# A nanobody against a PBP domain-containing protein

The starting design is a nanobody that sits across two strands and their adjoining loops on a PBP domain-containing protein from the Bacteroidota/Chlorobiota group. Every structure and outcome here is a computational prediction, with no binding measured.

Target: MNKLYSIIILLLISFATEVSAQSYQVIVNESNSTAEISKGDLSDIFLKKKTKWDYGSAITPVDLNARSGVREAFSKDIHGRGIGAIRSYWQQAAFSGAGTAPLERSGDAEVIDFVKSNPGAVGYISADTDAAGVKVLSIN

Starting nanobody: QVQLQESGGGLVQAGGSLRLSCAASGSTVSKNVMTWYRQAPGKQREWVATMMKNGKTNYASSVEGRFTLSRDNAKNTVYLQMNSLKPEDTAVYYCNLSIKGKQYWGQGTQVTVSS

Predicted complex (target, then binder):
């Protein structure tokens, strides 16, 4: 009885800590001098409202494709909207000539490769993916 | 007011080790992002390593496997353990503390690695 309750309690504690962790991490090129970024700035970056890093270089945002659960999590947390609403934003921007959506990559490895190769790039990947070779930003 | 004091730099032979310290006052290191940068003469400032708020660490490719971040919350200090040092590691090393997006810098500490 007591041993079974202890195992269940430990499992519930493990689930609770896992649920409170972010499901994505934001990555930039190693040459990027940014250490921390706000959700508002991230949203502006991926909506192309902010187009330059504070040190002057152009920002190249890269999205995961629309089928990605990591993208859905990022969109809801950073933009406050699901992917569908962001797609509508870009459809309107394309019609008015105001701009086009960020480049897309199919998975975390492809995002990492793009970010490694492009000094101005910023992307996001699963929190569980090893970010070797790229710099992880903290979100404030 | 937030202040950062680096220490532990010096002259060391290639293959040697140094431990840099960044002591903070006016803020808590464990609740904020801490980053080490370095700058060699005539070169751009280079990212070295980041300690996230949650304690996760992330290292530049040039130092991965040789440098290790740690912190002592009781001393409000972050450490950079530098092993297997190379002449290419010669630079002024700067501590940076980010608090809600504001960045605070130390004055830097010189590391010189002789061949």
């Amino acid at each position: 009885m007591n041993k079974l309750y202890s195992i269940i309690i430990l499992l519930l504690i493990s689930f609770a800590t896992e649920v409170s962790a972010q499901s994505y991490q934001v990555i930039v090129n190693e040459s990027n001098s940014t250490a921390e970024i706000s959700k508002g700035d991230l949203s502006d970056i991926f909506l192309k409202k902010k187009t330059k890093w504070d040190y002057g270089s152009a920002i190249t945002p890269v999205d995961l494709n629309a089928r990605s659960g990591v993208r859905e999590a990022f969109s809801k947390d950073i933009h406050g909207r699901g992917i569908g609403a962001i797609r509508s934003y870009w459809q309107q921007a394309a019609f008015s000539g105001a701009g086009t959506a960020p480049l897309e990559r199919s998975g975390d490895a492809e995002v990492i490769d793009f970010v490694k190769s492009n000094p101005g790039a910023v992307g996001y990947i699963s929190a569980d993916t090893d970010a070797a070779g790229v710099k992880v930003l903290s979100i404030n | 007011q937030v202040q950062l004091q680096e220490s532990g730099g010096g002259l060391v032979q290639a293959g040697g080790s140094l431990r840099l310290s960044c002591a903070a006052s006016g803020s808590t290191v464990s609740k904020n992002v801490m980053t080490w940068y370095r700058q060699a003469p005539g070169k751009q400032r280079e990212w070295v390593a980041t300690m996230m708020k949650n304690g996760k660490t992330n290292y530049a490719s040039s130092v991965e496997g040789r440098f290790t971040l740690s912190r002592d919350n009781a001393k409000n200090t972050v450490y950079l353990q530098m092993n297997s040092l190379k002449p290419e590691d010669t630079a002024v090393y700067y501590c940076n503390l980010s608090i809600k997006g504001k960045q605070y810098w130390g004055q830097g500490t010189q590391v010189t690695v002789s061949s």

Numbering is sequential along each chain, not by an antibody scheme. The binder's Val33, Lys53 and Ser98 gather around target Glu36, while its Met52 and Asn58 cover the strand around target Val136. From the framework, Tyr37, Trp47 and Ser61 together reach target Glu30, Ser33 and Lys135. Each round makes replacements in the binder, starting from the best version so far, the working design.

## Around target Glu36

Round 1 combines V33I and N96R. Val33 in CDR1 rests against target Glu36, and Asn96 in CDR3 has no stable contact. Provided both are present, the binder's predicted hold loosens sharply. No reliable placement emerges, so contacts cannot explain the loss or assign it to either replacement.

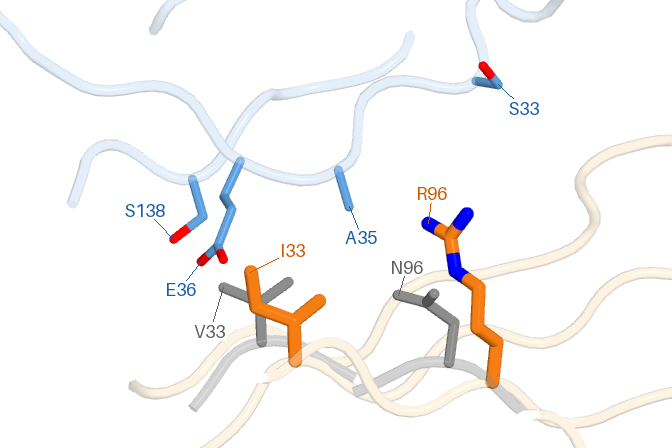
V33I and N96R near target Ser33, Ala35, Glu36 and Ser138, with old side chains gray, new ones orange and target residues blue. These views use one predicted model apiece and draw its polar contacts as dashes; the description keeps to bonds found in a majority of the models.

Round 2 pairs K53R with S98K. Lys53 in CDR2 forms a salt bridge with target Glu36, which Ser98 in CDR3 both touches and hydrogen bonds. If the binder takes on this pair, its predicted engagement is impaired. Arg53 keeps the bridge, but Lys98 only grazes the glutamate. A short hydroxyl side chain may fit here better than a long positive one, though neither replacement is tested alone.

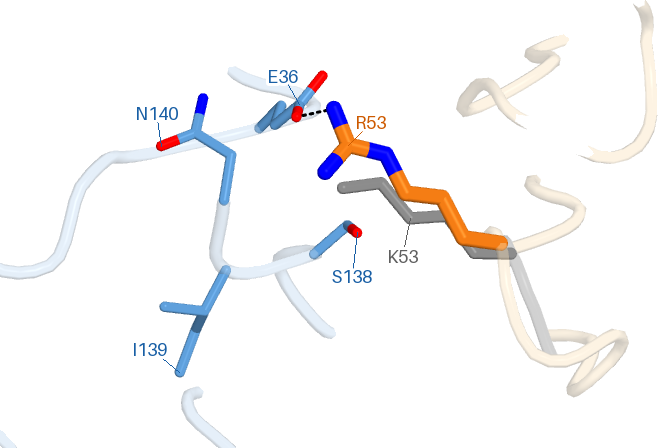
K53R beside target Glu36, Ser138, Ile139 and Asn140.

## The CDR2 side and the CDR3 loop

Round 3 is M52F, in CDR2, where the methionine lies against target Val136 and Ser138. In this variant, modelled recognition improves over the working design, and Phe52 is carried forward. It covers the same residues, and a rigid ring plausibly fits the strand better than a flexible chain. The Val33 contact and Lys53 salt bridge with target Glu36 both disappear, so that bridge looks dispensable.

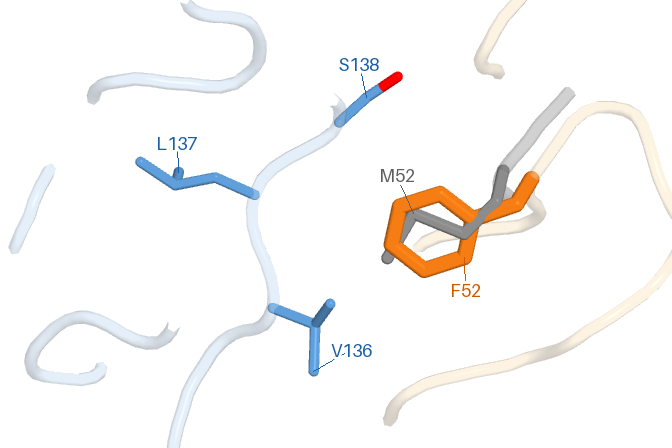
M52F with target Val136, Leu137 and Ser138.

Round 4 tries K100S, at a CDR3 lysine that just brushes target Glu36. If it is introduced, the predicted verdict is essentially no change, and Lys100 stays. The serine only skims target Glu36 and Asn140, suggesting that neither side chain contributes much.

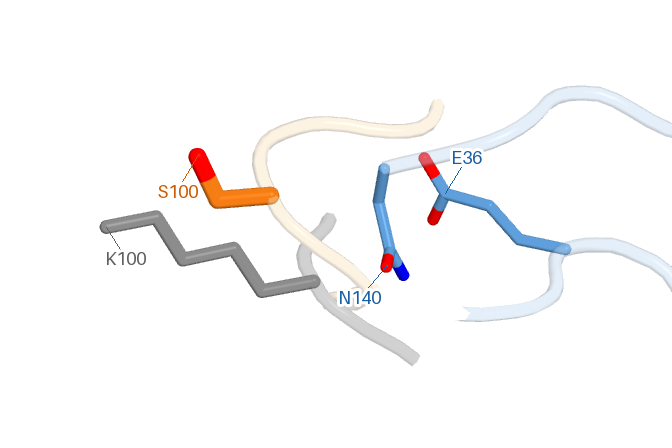
K100S near target Glu36 and Asn140.

Round 5 makes Y59F in CDR2, where the tyrosine has only a glancing contact with target Glu30. Provided Phe59 is present, the modelled grip stays about the same, and Tyr59 remains. The contact is still faint, so the hydroxyl probably adds little.

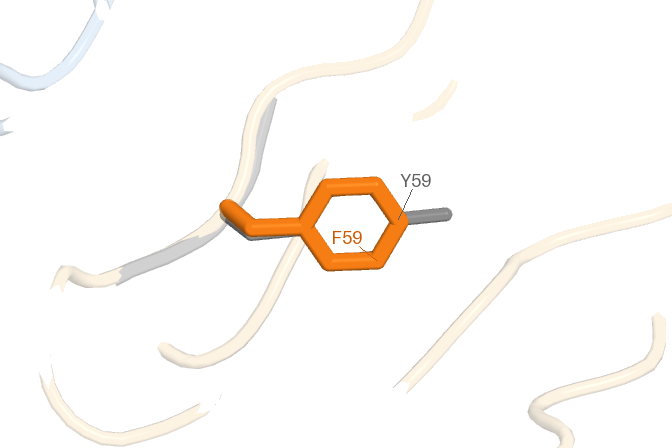
Y59F, with no target residue close enough to be drawn.

Round 6 tests K56Y, at a CDR2 lysine lightly touching target Gln25 and Ala127. If the binder takes it on, engagement is expected to be severely impaired. The model finds no dependable arrangement. The lysine's faint contacts don't explain this, although a bulky ring may be hard to accommodate.

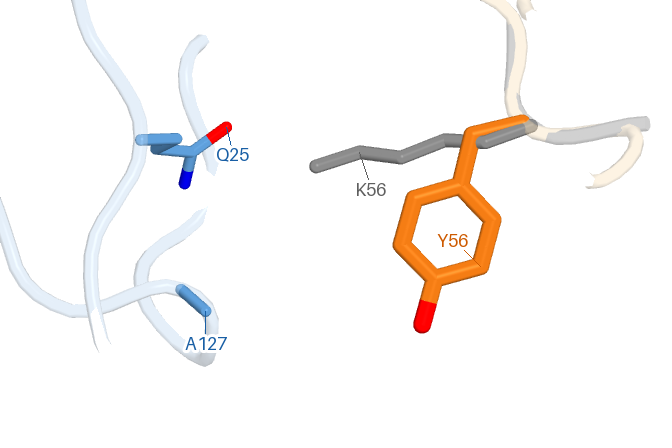
K56Y, laid onto the earlier design's pose, near target Gln25 and Ala127.

## CDR1 and CDR3 along the Glu36 strand

Round 7 brings T35M and G101Y. Thr35 in CDR1 makes no lasting contact, while Gly101 in CDR3 hydrogen bonds to target Glu36 through its backbone. In this variant, predicted recognition is better than in the working design, and both are kept.

Met35 reaches target Ala35, a natural nonpolar partner. Tyr101 retains the backbone bond, lies across target Glu36, Ile37 and Asn140, and hydrogen bonds to that asparagine. Elsewhere, binder Tyr37 regains a bond to target Lys135, Ser98 settles against target Glu36, and Gln103 bonds to the backbone of target Ser33. The larger side chains likely fill unused space, but the credit cannot be divided.

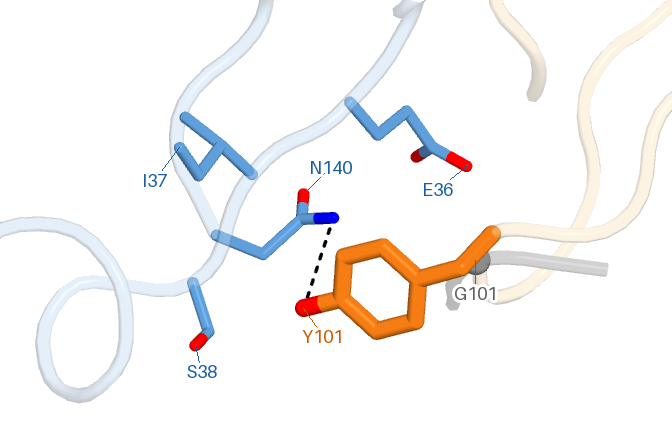
G101Y with target Glu36, Ile37, Ser38 and Asn140.

Round 8 applies Y101N to that tyrosine spanning target Glu36, Ile37 and Asn140. If it is introduced, the computed verdict is impairment, and Tyr101 stays. Asn101 keeps only the backbone bond to target Glu36, and binder Gln103 loses its bond too. This single replacement suggests that the tyrosine side chain itself matters.

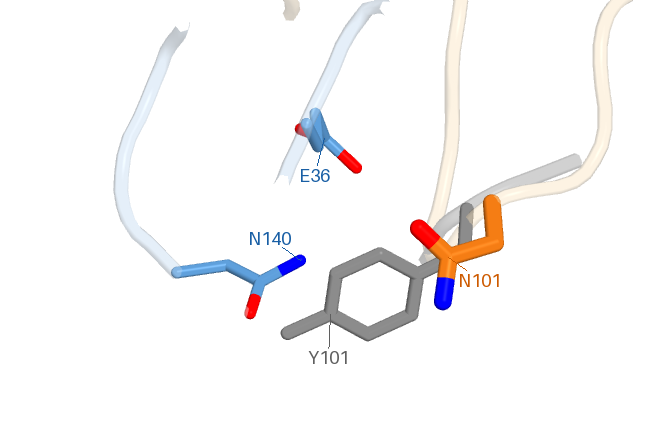
Y101N near target Glu36 and Asn140, with the old binder laid onto the new pose.

Round 9 joins V33N to Y101N. Val33 again leans on target Glu36, and Tyr101 covers target Glu36, Ile37 and Asn140. Provided both asparagines are present, the predicted hold loosens greatly. Asn33 hydrogen bonds to target Ser138, but Asn101 scarcely reaches target Glu36 and Asn140. The drop exceeds that of Y101N alone, so the new bond seems a poor trade for valine's packing.

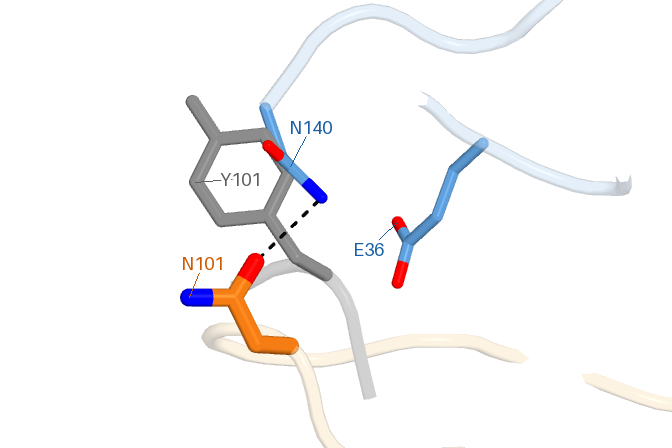
Y101N beside target Glu36 and Asn140, the old binder laid onto the new pose.

Round 10 makes I99K and K100S in CDR3. Ile99 only grazes target Glu36, to which Lys100 now makes a backbone hydrogen bond. If the binder takes on both, its modelled engagement is enhanced, and they join the working design. Lys99 and Ser100 each bond to that glutamate through the backbone, with no salt bridge, so the loop may simply be better seated. K100S was neutral earlier, which hints at I99K, but the background has since changed.

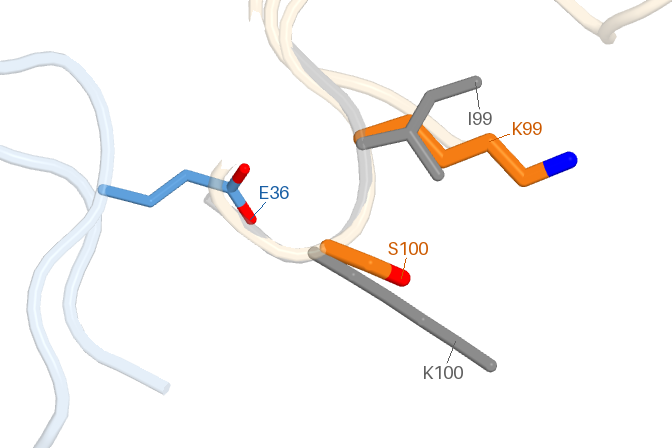
K100S and I99K beside target Glu36.

Round 11 combines M35T and Y101N. Met35 touches target Ala35, and Tyr101 lies over target Glu36, Ile37 and Asn140. In this variant, predicted recognition is much poorer than in the working design. Thr35 has no steady partner, and Asn101 bonds to target Glu36 and Asn140 without the ring's packing. Binder Tyr37, Ser100 and Gln103 also lose hydrogen bonds, suggesting that the bulkier pair steadies the wider interface.

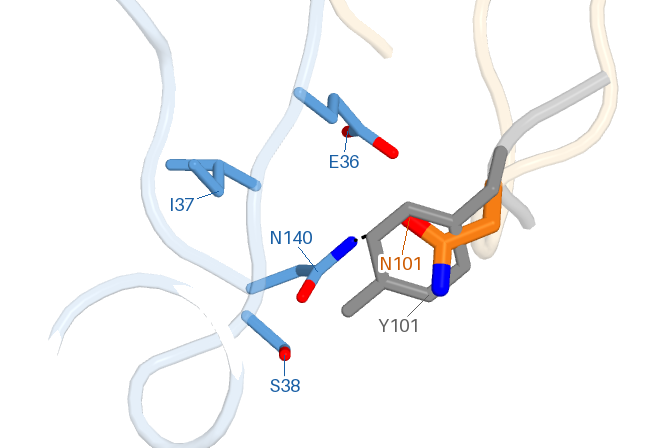
Y101N with target Glu36, Ile37, Ser38 and Asn140.

## CDR2 and CDR3 across both strands

Round 12 pairs Y59E with S98K. Tyr59 skims target Glu30, while Ser98 nestles against and hydrogen bonds to target Glu36. If both are introduced, the predicted verdict is severe impairment. Glu59 stays marginal, and Lys98 touches Glu36 without bonding. The binder shifts, losing its Tyr37 and Asn58 contacts with target Lys135 and its Ser100 backbone bond. Crowding at position 98 or repulsion between Glu59 and target Glu30 could contribute.

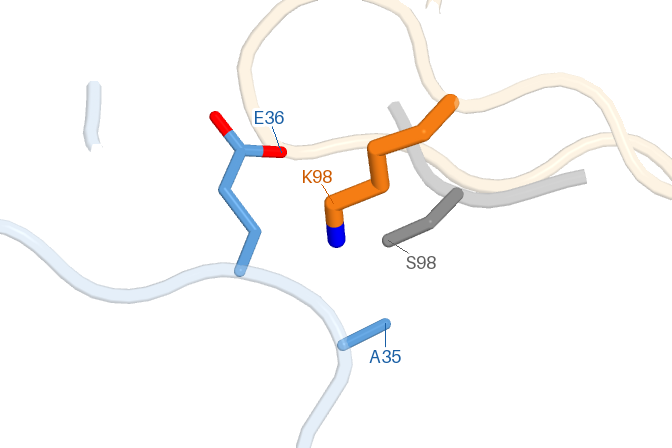
S98K near target Ala35 and Glu36.

Round 13 tries K53F and S100G. Lys53 now just brushes target Asn140, and Ser100 bonds through its backbone to target Glu36. Provided both are present, the computed hold weakens drastically. No trustworthy complex results, leaving the cause open, though glycine could make CDR3 too flexible.

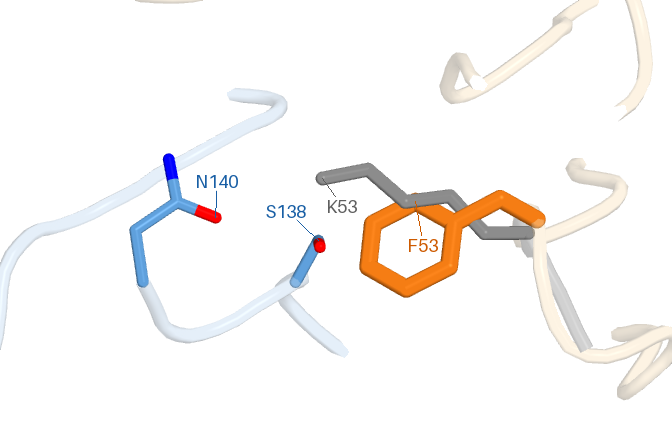
K53F, laid onto the earlier design's pose, near target Ser138 and Asn140.

Round 14 makes S98T and Y101D. Both original residues press against and hydrogen bond to target Glu36, with Tyr101 also reaching target Ile37 and Asn140. If the binder takes on this pair, engagement is predicted to suffer heavily. Thr98 only grazes target Ala35 and Glu36, and Asp101 has no stable contact. Aspartate lacks the ring and may be repelled by Glu36, while threonine's extra methyl may also interfere.

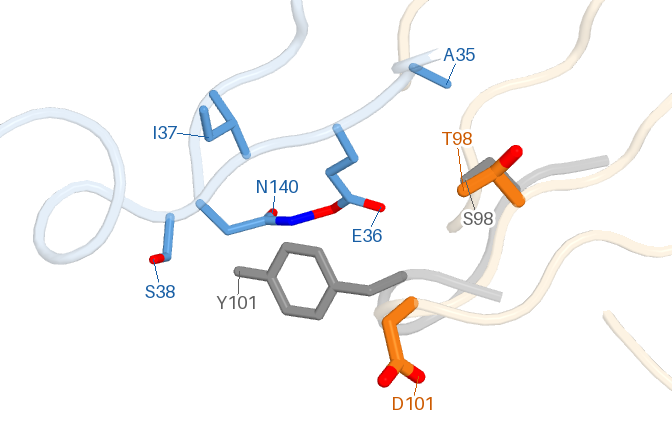
Y101D and S98T with target Ala35, Glu36, Ile37, Ser38 and Asn140.

Round 15 combines N58V and S100D. Asn58 hydrogen bonds to the backbone of target Val134 and Val136 and lies against target Lys135 and Val136. Ser100 has its backbone bond to target Glu36. In this variant, modelled recognition is far poorer than in the working design, with no credible placement. Valine cannot make asparagine's side-chain bonds, and aspartate brings negative charge near Glu36, so either could be responsible.

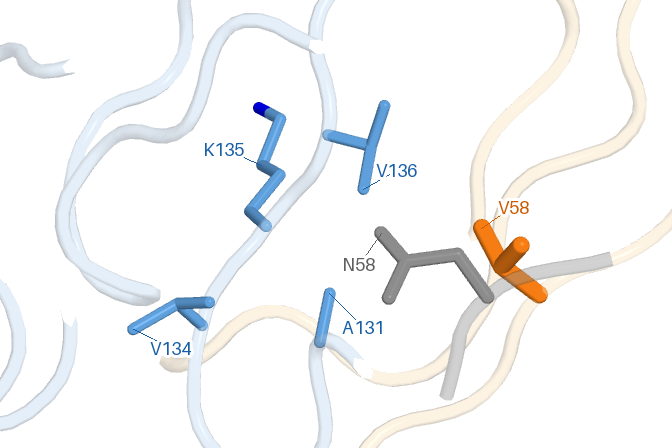
N58V beside target Ala131, Val134, Lys135 and Val136.

## What this target wants

The best design comes from round 10 and carries T35M, M52F, I99K, K100S and G101Y. Its interface is confidently modelled, and it is predicted to bind far better than the start.

Best design: QVQLQESGGGLVQAGGSLRLSCAASGSTVSKNVMMWYRQAPGKQREWVATMFKNGKTNYASSVEGRFTLSRDNAKNTVYLQMNSLKPEDTAVYYCNLSKSYKQYWGQGTQVTVSS

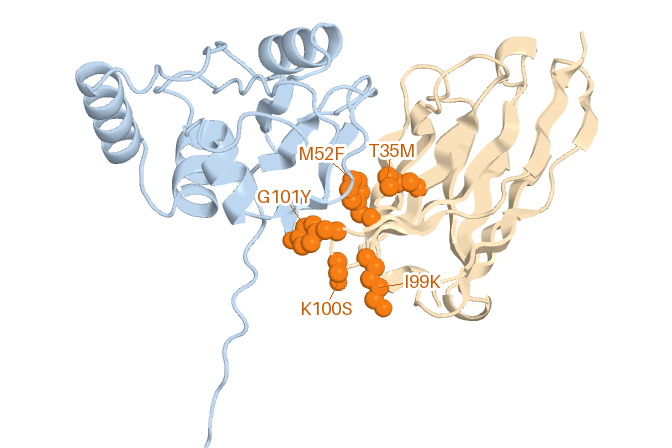
The whole final complex, target pale blue and binder pale orange, with side chains that differ from the start as orange spheres.

The predictions favor a CDR3 that holds target Glu36 with a small hydroxyl at position 98 and backbone bonds from positions 99 to 101. They most clearly support aromatic side chains at binder position 52, over target Val136 and Ser138, and at 101, over target Glu36, Ile37 and Asn140. The best design also sets nonpolar Met35 against target Ala35, keeps Asn58 bonded to the target backbone, and retains the framework contacts of Tyr37, Trp47 and Ser61.

The predictions disfavor tyrosine at binder position 56 and a small polar residue at 101. On the weaker evidence of paired replacements, they also argue against enlarging Ser98, changing Val33 or Asn58, and placing acidic side chains near target Glu30 or Glu36.